Client: The target is the ATP synthase epsilon chain from Lactobacillales: MADNSNTLTVNIVTPDGLVYDHHATMVIVRSVDGDLGIMANHEPIVTPLQIGEVHVRRIDNPGHEDLIAVNGGFMEVSDNVASIVADSAERERDIDLSRAQAARDRAEKEIQAAQSQHDSDELQRAQIALQRAINRINVKNGR

The starting nanobody, numbered sequentially like the target, is: EVQLVESGGGLVQAGGSLRLSCVASGINFSLYYMAWYRQPPGNERDWVATIVRRITKYADSVKGRFTVSRDNAKNTLYLQMNSLEPEDTATYYCWDIMKDIWGQGTLVTVSS

The two are predicted to dock like this:
């Protein structure tokens, strides 16, 4: 007897709203302590997330994984709900590769400018922007 | 359906504090996926804070000064605003993220 207690709800929220909300058999995230796979009935956890890919294996589409670029945040798992609250996030299908590549190029120029001006705050911001752009490119390129 | 009503806004001097309330009413509501936004005069709405279950996040401009919380017994979401600055002047809205429902807003004016 299959029961619904073997299903996980995965939702992803950003300041711009709800990005993802589906039932899943597994979600894989990049925690600060390494990659973490969550299935139904996992013990409660709250963990910070790295900038990276989130993979969701949906119940309604076996053999396919949804890919989401998640650019920092936290995940809470309890009661078969995995909620991700992210600084920004985009599903693979919503990513515009040209825009992500332009953001990478812009961040690279900003890094060079910040280094020449000895502006450490701007350097840090530009490096984070580069990481986020690369994450989007990687997700869009199929991984 | 869910309705959200904000209150607690008003005129306050710079450096002061206010606590905003967002009271939820209706059927089948949850305060677990909520946010605060604000709209400064003549500008677009800006994100202020998000509370998802036990996770809270804040815009950089309000970190350390604002705290979001919920009281499920009163069906109320709160925004405690401390060390207010004139740049915090705005209409403040609560938002039910999952249902995409907004309150009508409450005005906060911070004078120097």
């Amino acid at each position: 007897m299959a029961d619904n207690s073997n299903t996980l709800t995965v939702n992803i929220v950003t300041p711009d709203g709800l990005v993802y909300d589906h039932h899943a058999t597994m979600v894989i995230v990049r925690s600060v302590d390494g990659d973490l796979g969550i299935m139904a009935n996992h013990e409660p956890i709250v963990t910070p997330l790295q900038i990276g890919e989130v993979h969701v294996r949906r119940i309604d589409n076996p053999g396919h994984e949804d890919l989401i670029a998640v650019n920092g945040g936290f995940m809470e798992v309890s009661d078969n709900v995995a909620s991700i609250v992210a600084d920004s996030a985009e599903r693979e299908r919503d990513i515009d590769l040209s825009r992500a590549q332009a953001a990478r190029d812009r961040a690279e120029k900003e890094i060079q400018a910040a280094q020449s001006q000895h502006d450490s705050d701007e350097l840090q911001r530009a490096q984070i922007a580069l990481q986020r752009a690369i994450n989007r490119i990687n997700v869009k390129n199929g991984r | 359906e869910v309705q959200l009503v904000e209150s607690g806004g008003g005129l306050v001097q710079a450096g002061g504090s206010l606590r905003l309330s967002c009271v939820a009413s209706g059927i089948n509501f949850s305060l677990y996926y909520m946010a605060w936004y604000r709209q400064p005069p003549g500008n677009e709405r800006d994100w202020v804070a998000t509370i998802v279950r036990r996770i809270t996040k804040y815009a950089d401009s309000v970190k350390g000064r604002f705290t979001v919380s919920r009281d499920n017994a009163k069906n109320t979401l709160y925004l405690q605003m401390n060390s207010l600055e004139p740049e915090d002047t705005a209409t403040y809205y609560c938002w039910d993220i999952m249902k995409d429902i907004w309150g009508q807003g409450t005005l906060v004016t911070v004078s120097s």

Consultant: None of these binders has been made or tested, and both the structures and the binding effects are computed.

Client: Is M98K expected to be affinity-enhancing or affinity-reducing?

Consultant: It is expected to be enhancing. In the binder's CDR3, M98 rests against the target's L18. Lysine gives up that hydrophobic contact and forms a salt bridge with the target's D21, so a charge pair appears to be worth more here. This variant becomes the parent, the design on which further mutations are made.

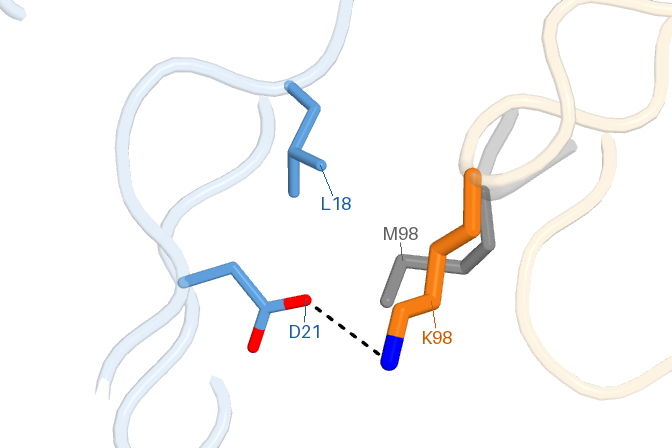
M98K beside the target's L18 and D21, with the old side chain in gray, the new one in orange and target residues in blue. These views use one predicted model apiece and draw its polar contacts as dashes; the discussion ignores those that don't recur across predictions.

Client: Does the R53S variant lose predicted affinity for the target?

Consultant: Yes, a great deal is predicted to be lost. R53, in CDR2, lies along the target's E76 and V81 and forms a salt bridge with E76. It also hydrogen-bonds to the side chains of S78 and S83 and the backbone of S78 and V81. Serine keeps only a hydrogen bond to E76, presumably being too short to reach the rest. R53 stays.

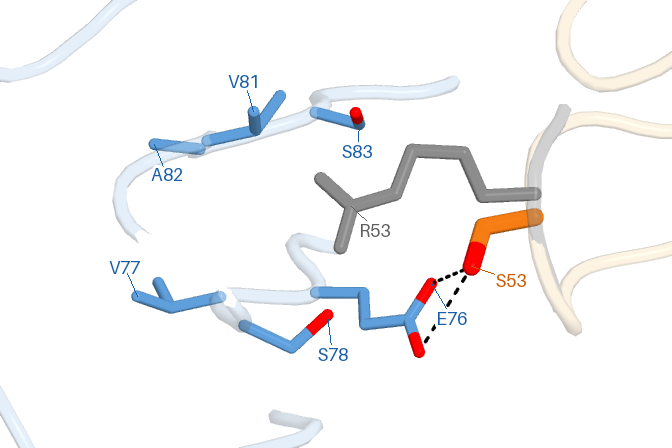
R53S with the target's E76, S78, V81 and S83.

Client: Is the modelled effect of R54S on affinity positive, negative, or null?

Consultant: Positive, in the model. In CDR2, R54 leans against the target's E76 and hydrogen-bonds to it through the binder's backbone. Serine preserves that bond and adds one from its hydroxyl. A short polar group may engage this glutamate at less cost than a long, flexible one. R54S joins M98K in the parent.

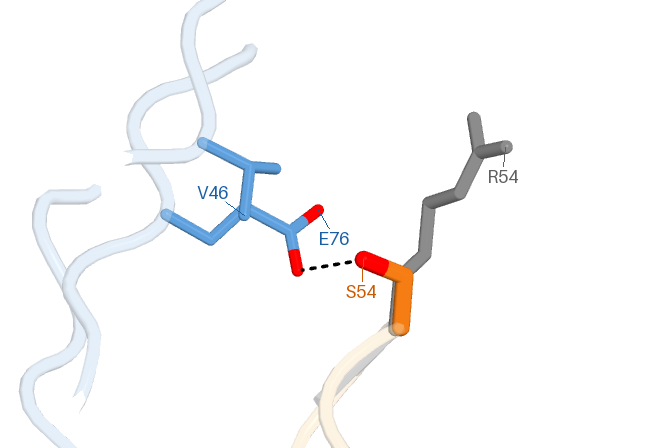
R54S near the target's V46 and E76.

Client: Would the Y33D variant be expected to bind less well than the parent?

Consultant: Yes, much weaker binding is predicted. Y33, in CDR1, sets its ring against the target's N11 and hydrogen-bonds to N11 and S83. With aspartate, the binder cannot be placed reliably, so there are no new contacts to interpret. Losing the ring and introducing a negative charge could both contribute. The parent keeps Y33.

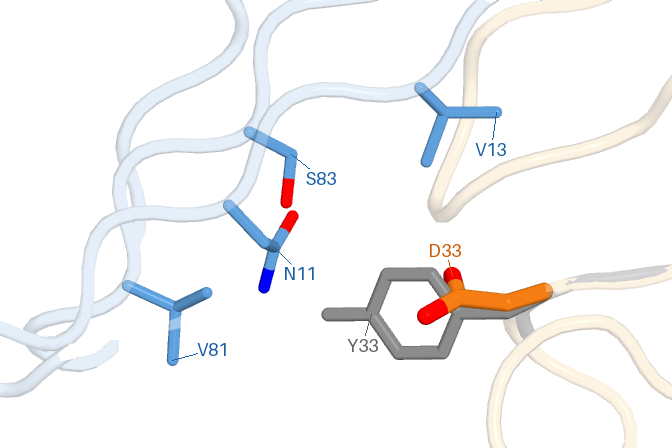
Y33D, overlaid on the parent's pose, with the target's N11, V13, V81 and S83.

Client: Tell me whether the T50V variant is predicted to gain or lose affinity.

Consultant: Neither; predicted affinity is essentially unchanged. T50, in CDR2, only grazes the target's V13. Valine, similar in shape but nonpolar, meets the target's P15, and the binder's K57 now touches P15 too. The added contact brings no evident benefit, and the mutation is not kept.

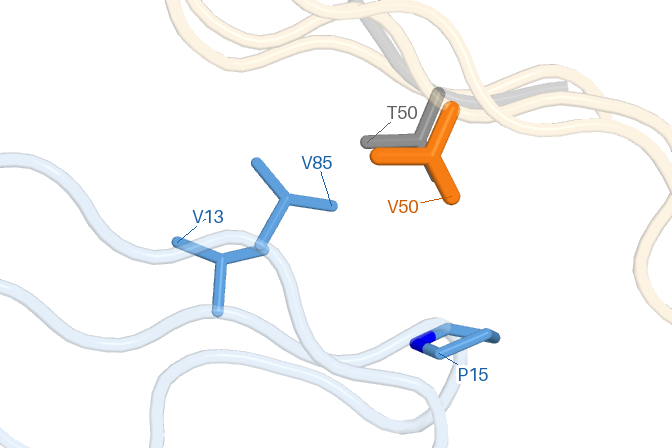
T50V among the target's V13, P15 and V85.

Client: If the binder carried R53K, would its predicted binding get stronger?

Consultant: No, it is predicted to stay about the same. Lysine loses arginine's salt bridge and backbone hydrogen bond with the target's E76, as well as the hydrogen bond to S83. However, it lies along E76, V81 and S83, and still bonds to S78 and the V81 backbone. A long chain with a positive, hydrogen-donating tip seems sufficient. The parent retains arginine.

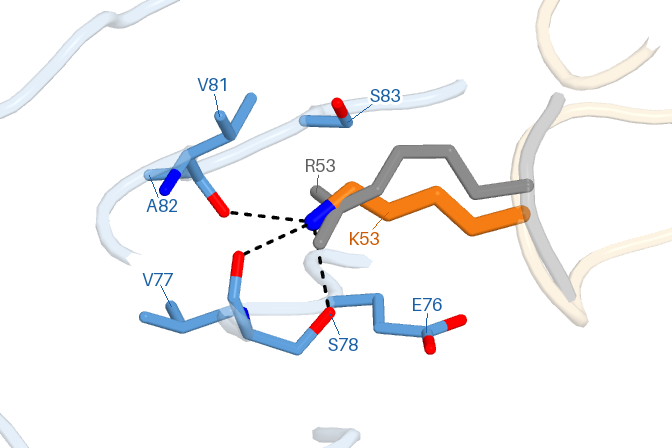
R53K with the target's E76, S78, V81 and S83.

Client: Is W95M expected to raise or lower affinity?

Consultant: It is expected to raise it. W95, in CDR3, presses against D16 and G17 in a target loop. Methionine makes no lasting contact with the target, and the binder's I97 loses its contact with G17. The contacts do not explain the gain, although the bulky ring may fit awkwardly beside that loop. W95M enters the parent alongside M98K and R54S.

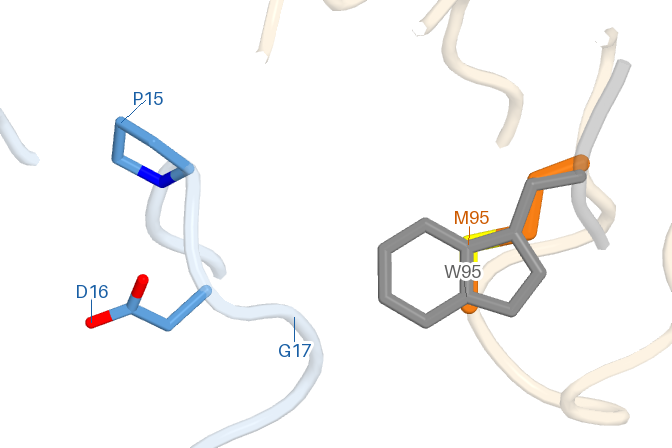
W95M beside the target's P15, D16 and G17.

Client: Does the S54N variant lose affinity in the prediction?

Consultant: No, predicted affinity is preserved. Like serine, asparagine hydrogen-bonds to the target's E76 through both backbone and side chain, and it also nestles against that residue. This supports the idea that a compact polar side chain suits this CDR2 position. With no advantage from the change, S54 stays.

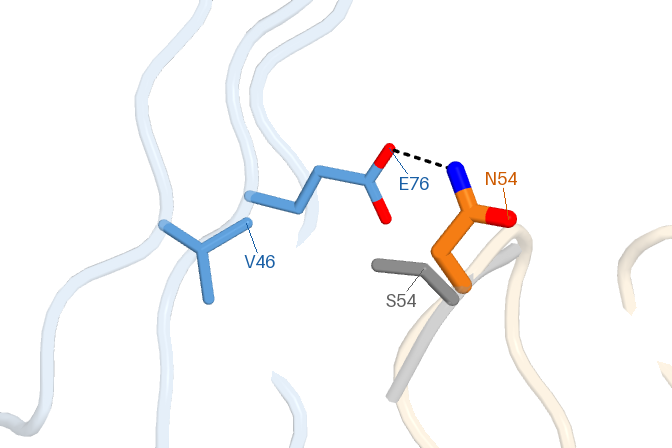
S54N near the target's V46 and E76.

Client: Is the computed effect of V52I on affinity positive, negative, or null?

Consultant: Negative, as computed. V52, in CDR2, sits against the target's V13 and V85. Isoleucine touches the same residues, but the binder's Y33 loses its hydrogen bond to the target's S83. The extra carbon probably crowds an already filled space and disturbs its neighbors. Valine is retained.

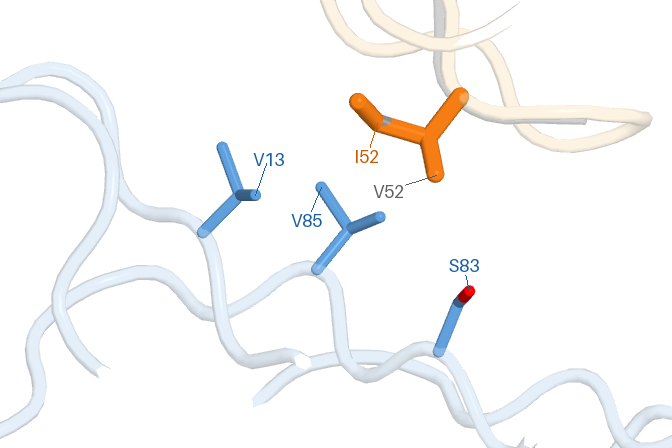
V52I with the target's V13, S83 and V85.

Client: With W95M now in the parent, would R53K be expected to weaken binding?

Consultant: No, comparable binding is again predicted. In this parent, R53 shows no salt bridge with the target's E76, so lysine has less to replace. It exchanges the hydrogen bond to S83 for close contact with that residue, while keeping the contacts with E76 and V81 and the bonds to S78 and the V81 backbone. The parent is unchanged.

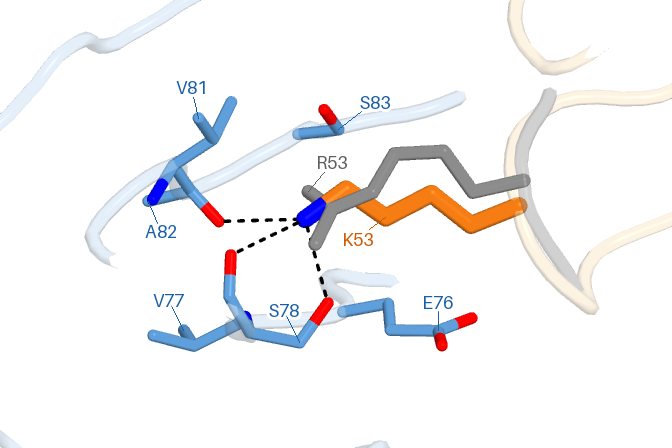
R53K in the W95M background, with the target's E76, S78, V81 and S83.

Client: Tell me whether the I55F variant gains or loses modelled affinity.

Consultant: It loses affinity in the model. I55, in CDR2, fits against the target's F74, M75, E76 and V85. Phenylalanine reaches only F74, and a new close contact between the binder's K57 and the target's D87 does not compensate. A branched aliphatic chain seems to match this strand surface better than a flat ring. I55 stays.

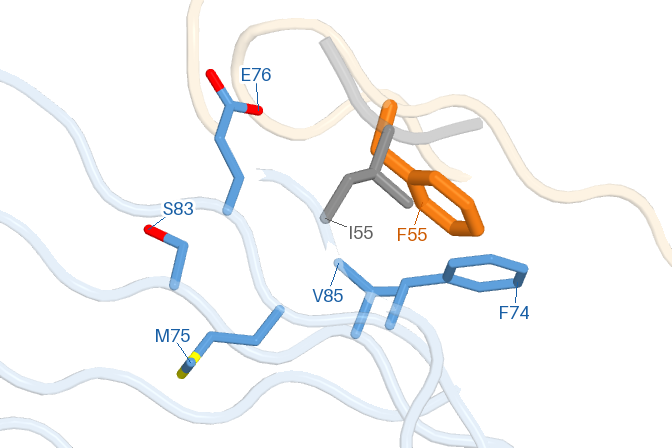
I55F with the target's F74, M75, E76 and V85.

Client: If the binder carried R53W, would binding be predicted to strengthen?

Consultant: No, it is predicted to weaken sharply. Arginine's hydrogen bonds to the target's S78, V81 and S83 disappear, tryptophan finds no stable partner, and the binder shifts to a different pose. A broad, rigid ring probably cannot follow the path that arginine and lysine take. The mutation is dropped.

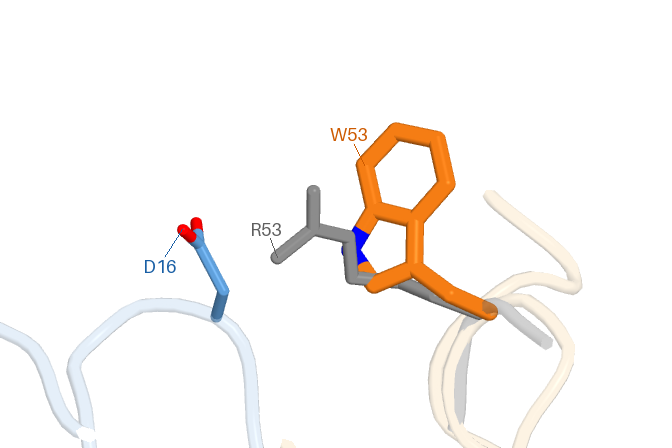
R53W, with the parent overlaid on the variant's pose and the target's D16 shown.

Client: Is Y33F expected to enhance or reduce affinity?

Consultant: It is expected to do neither. Removing the hydroxyl from this CDR1 residue removes its hydrogen bonds to the target's N11 and S83, but the ring still rests on N11. Together with Y33D, this suggests that the ring matters more than those bonds. It also suggests that the lost S83 bond does not by itself explain the V52I result. Tyrosine remains in the parent.

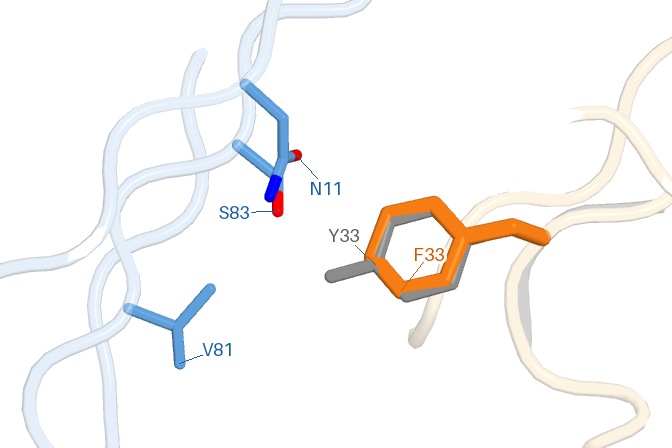
Y33F with the target's N11, V81 and S83.

Client: Does the R53Y variant lose computed affinity?

Consultant: Yes, the computed loss is large. Arginine holds the target's surface from E76 to S83, whereas tyrosine yields no trustworthy binding arrangement. As with tryptophan, a neutral aromatic group seems a poor substitute for a flexible chain with a charged tip, even though it can donate a hydrogen bond. R53 is kept.

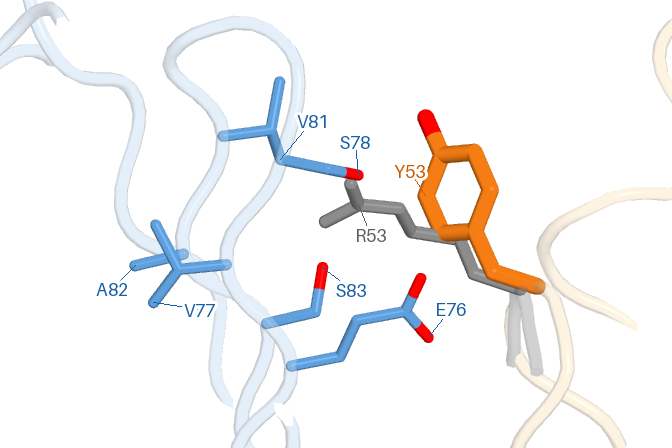
R53Y, overlaid on the parent's pose, with the target's E76, S78, V81 and S83.

Client: Is the predicted effect of K57Y on affinity positive, negative, or null?

Consultant: The prediction is strongly negative. K57, in CDR2, runs across the target's V85 and forms a salt bridge with D87. With tyrosine, no dependable pose emerges. This variant alone cannot tell us whether the missing charge or the added bulk is responsible. The parent keeps lysine.

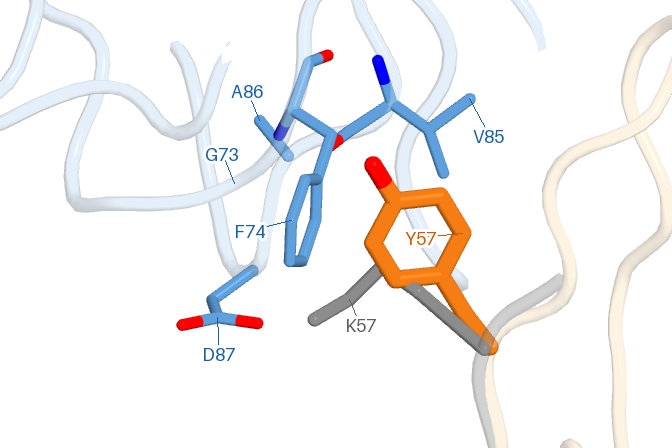
K57Y, overlaid on the parent's pose, with the target's F74, V85 and D87.

Client: Would the K57T variant be predicted to bind less well than the parent?

Consultant: No, similar binding is expected. Threonine maintains the contact with the target's V85 while giving up the salt bridge with D87. The charge therefore looks dispensable, which points to size or shape as the likelier problem with tyrosine. K57T offers no gain and is not carried forward.

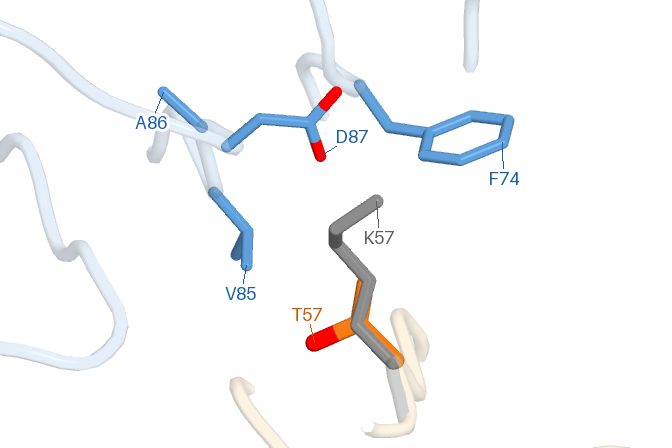
K57T with the target's F74, V85 and D87.

Client: Which design is best overall?

Consultant: The one combining R54S, W95M and M98K. It is predicted to bind far better than the starting nanobody, and its interface is modelled with confidence.

Its sequence is: EVQLVESGGGLVQAGGSLRLSCVASGINFSLYYMAWYRQPPGNERDWVATIVRSITKYADSVKGRFTVSRDNAKNTLYLQMNSLEPEDTATYYCMDIKKDIWGQGTLVTVSS

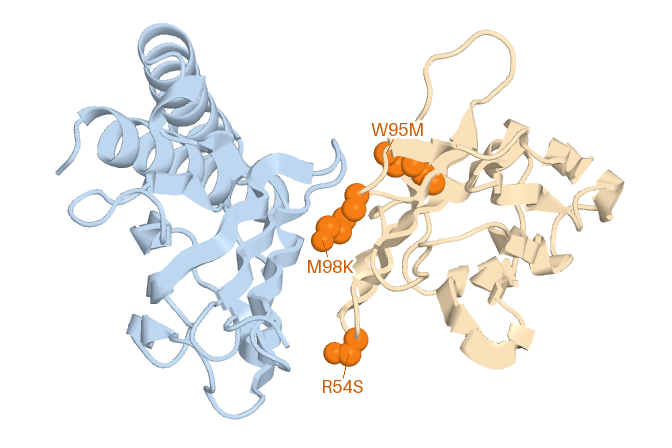
The final complex, with the target in pale blue, the binder in pale orange and the side chains that differ from the start as orange spheres.

Client: What does this target want from a binder?

Consultant: The predictions favor a close fit of CDR2 against the target's strands. Binder position 53 needs a long, positively charged side chain, arginine or lysine, to hydrogen-bond around the target's S78 and V81. At 54, compact serine or asparagine suits the target's E76. Valine at 52 covers the target's V13 and V85, isoleucine at 55 covers F74 through E76 along with V85, and either lysine or threonine at 57 can lie against V85.

In CDR1, they favor an aromatic ring at 33 against the target's N11, with the hydroxyl optional. In CDR3, they prefer methionine to tryptophan at 95, and lysine at 98 to pair with the target's D21. The binder's Y37 and W47 engage the target's P15, and I97 meets V13 and L18, but no variant probes their importance.

The predictions argue against aromatic rings at 53, 55 and 57, serine at 53, aspartate at 33 and enlarging valine 52 to isoleucine. Fit appears to matter more than adding contacts, and salt bridges differ in value: the one to D21 accompanies a predicted gain, while the one to D87 can go at little predicted cost.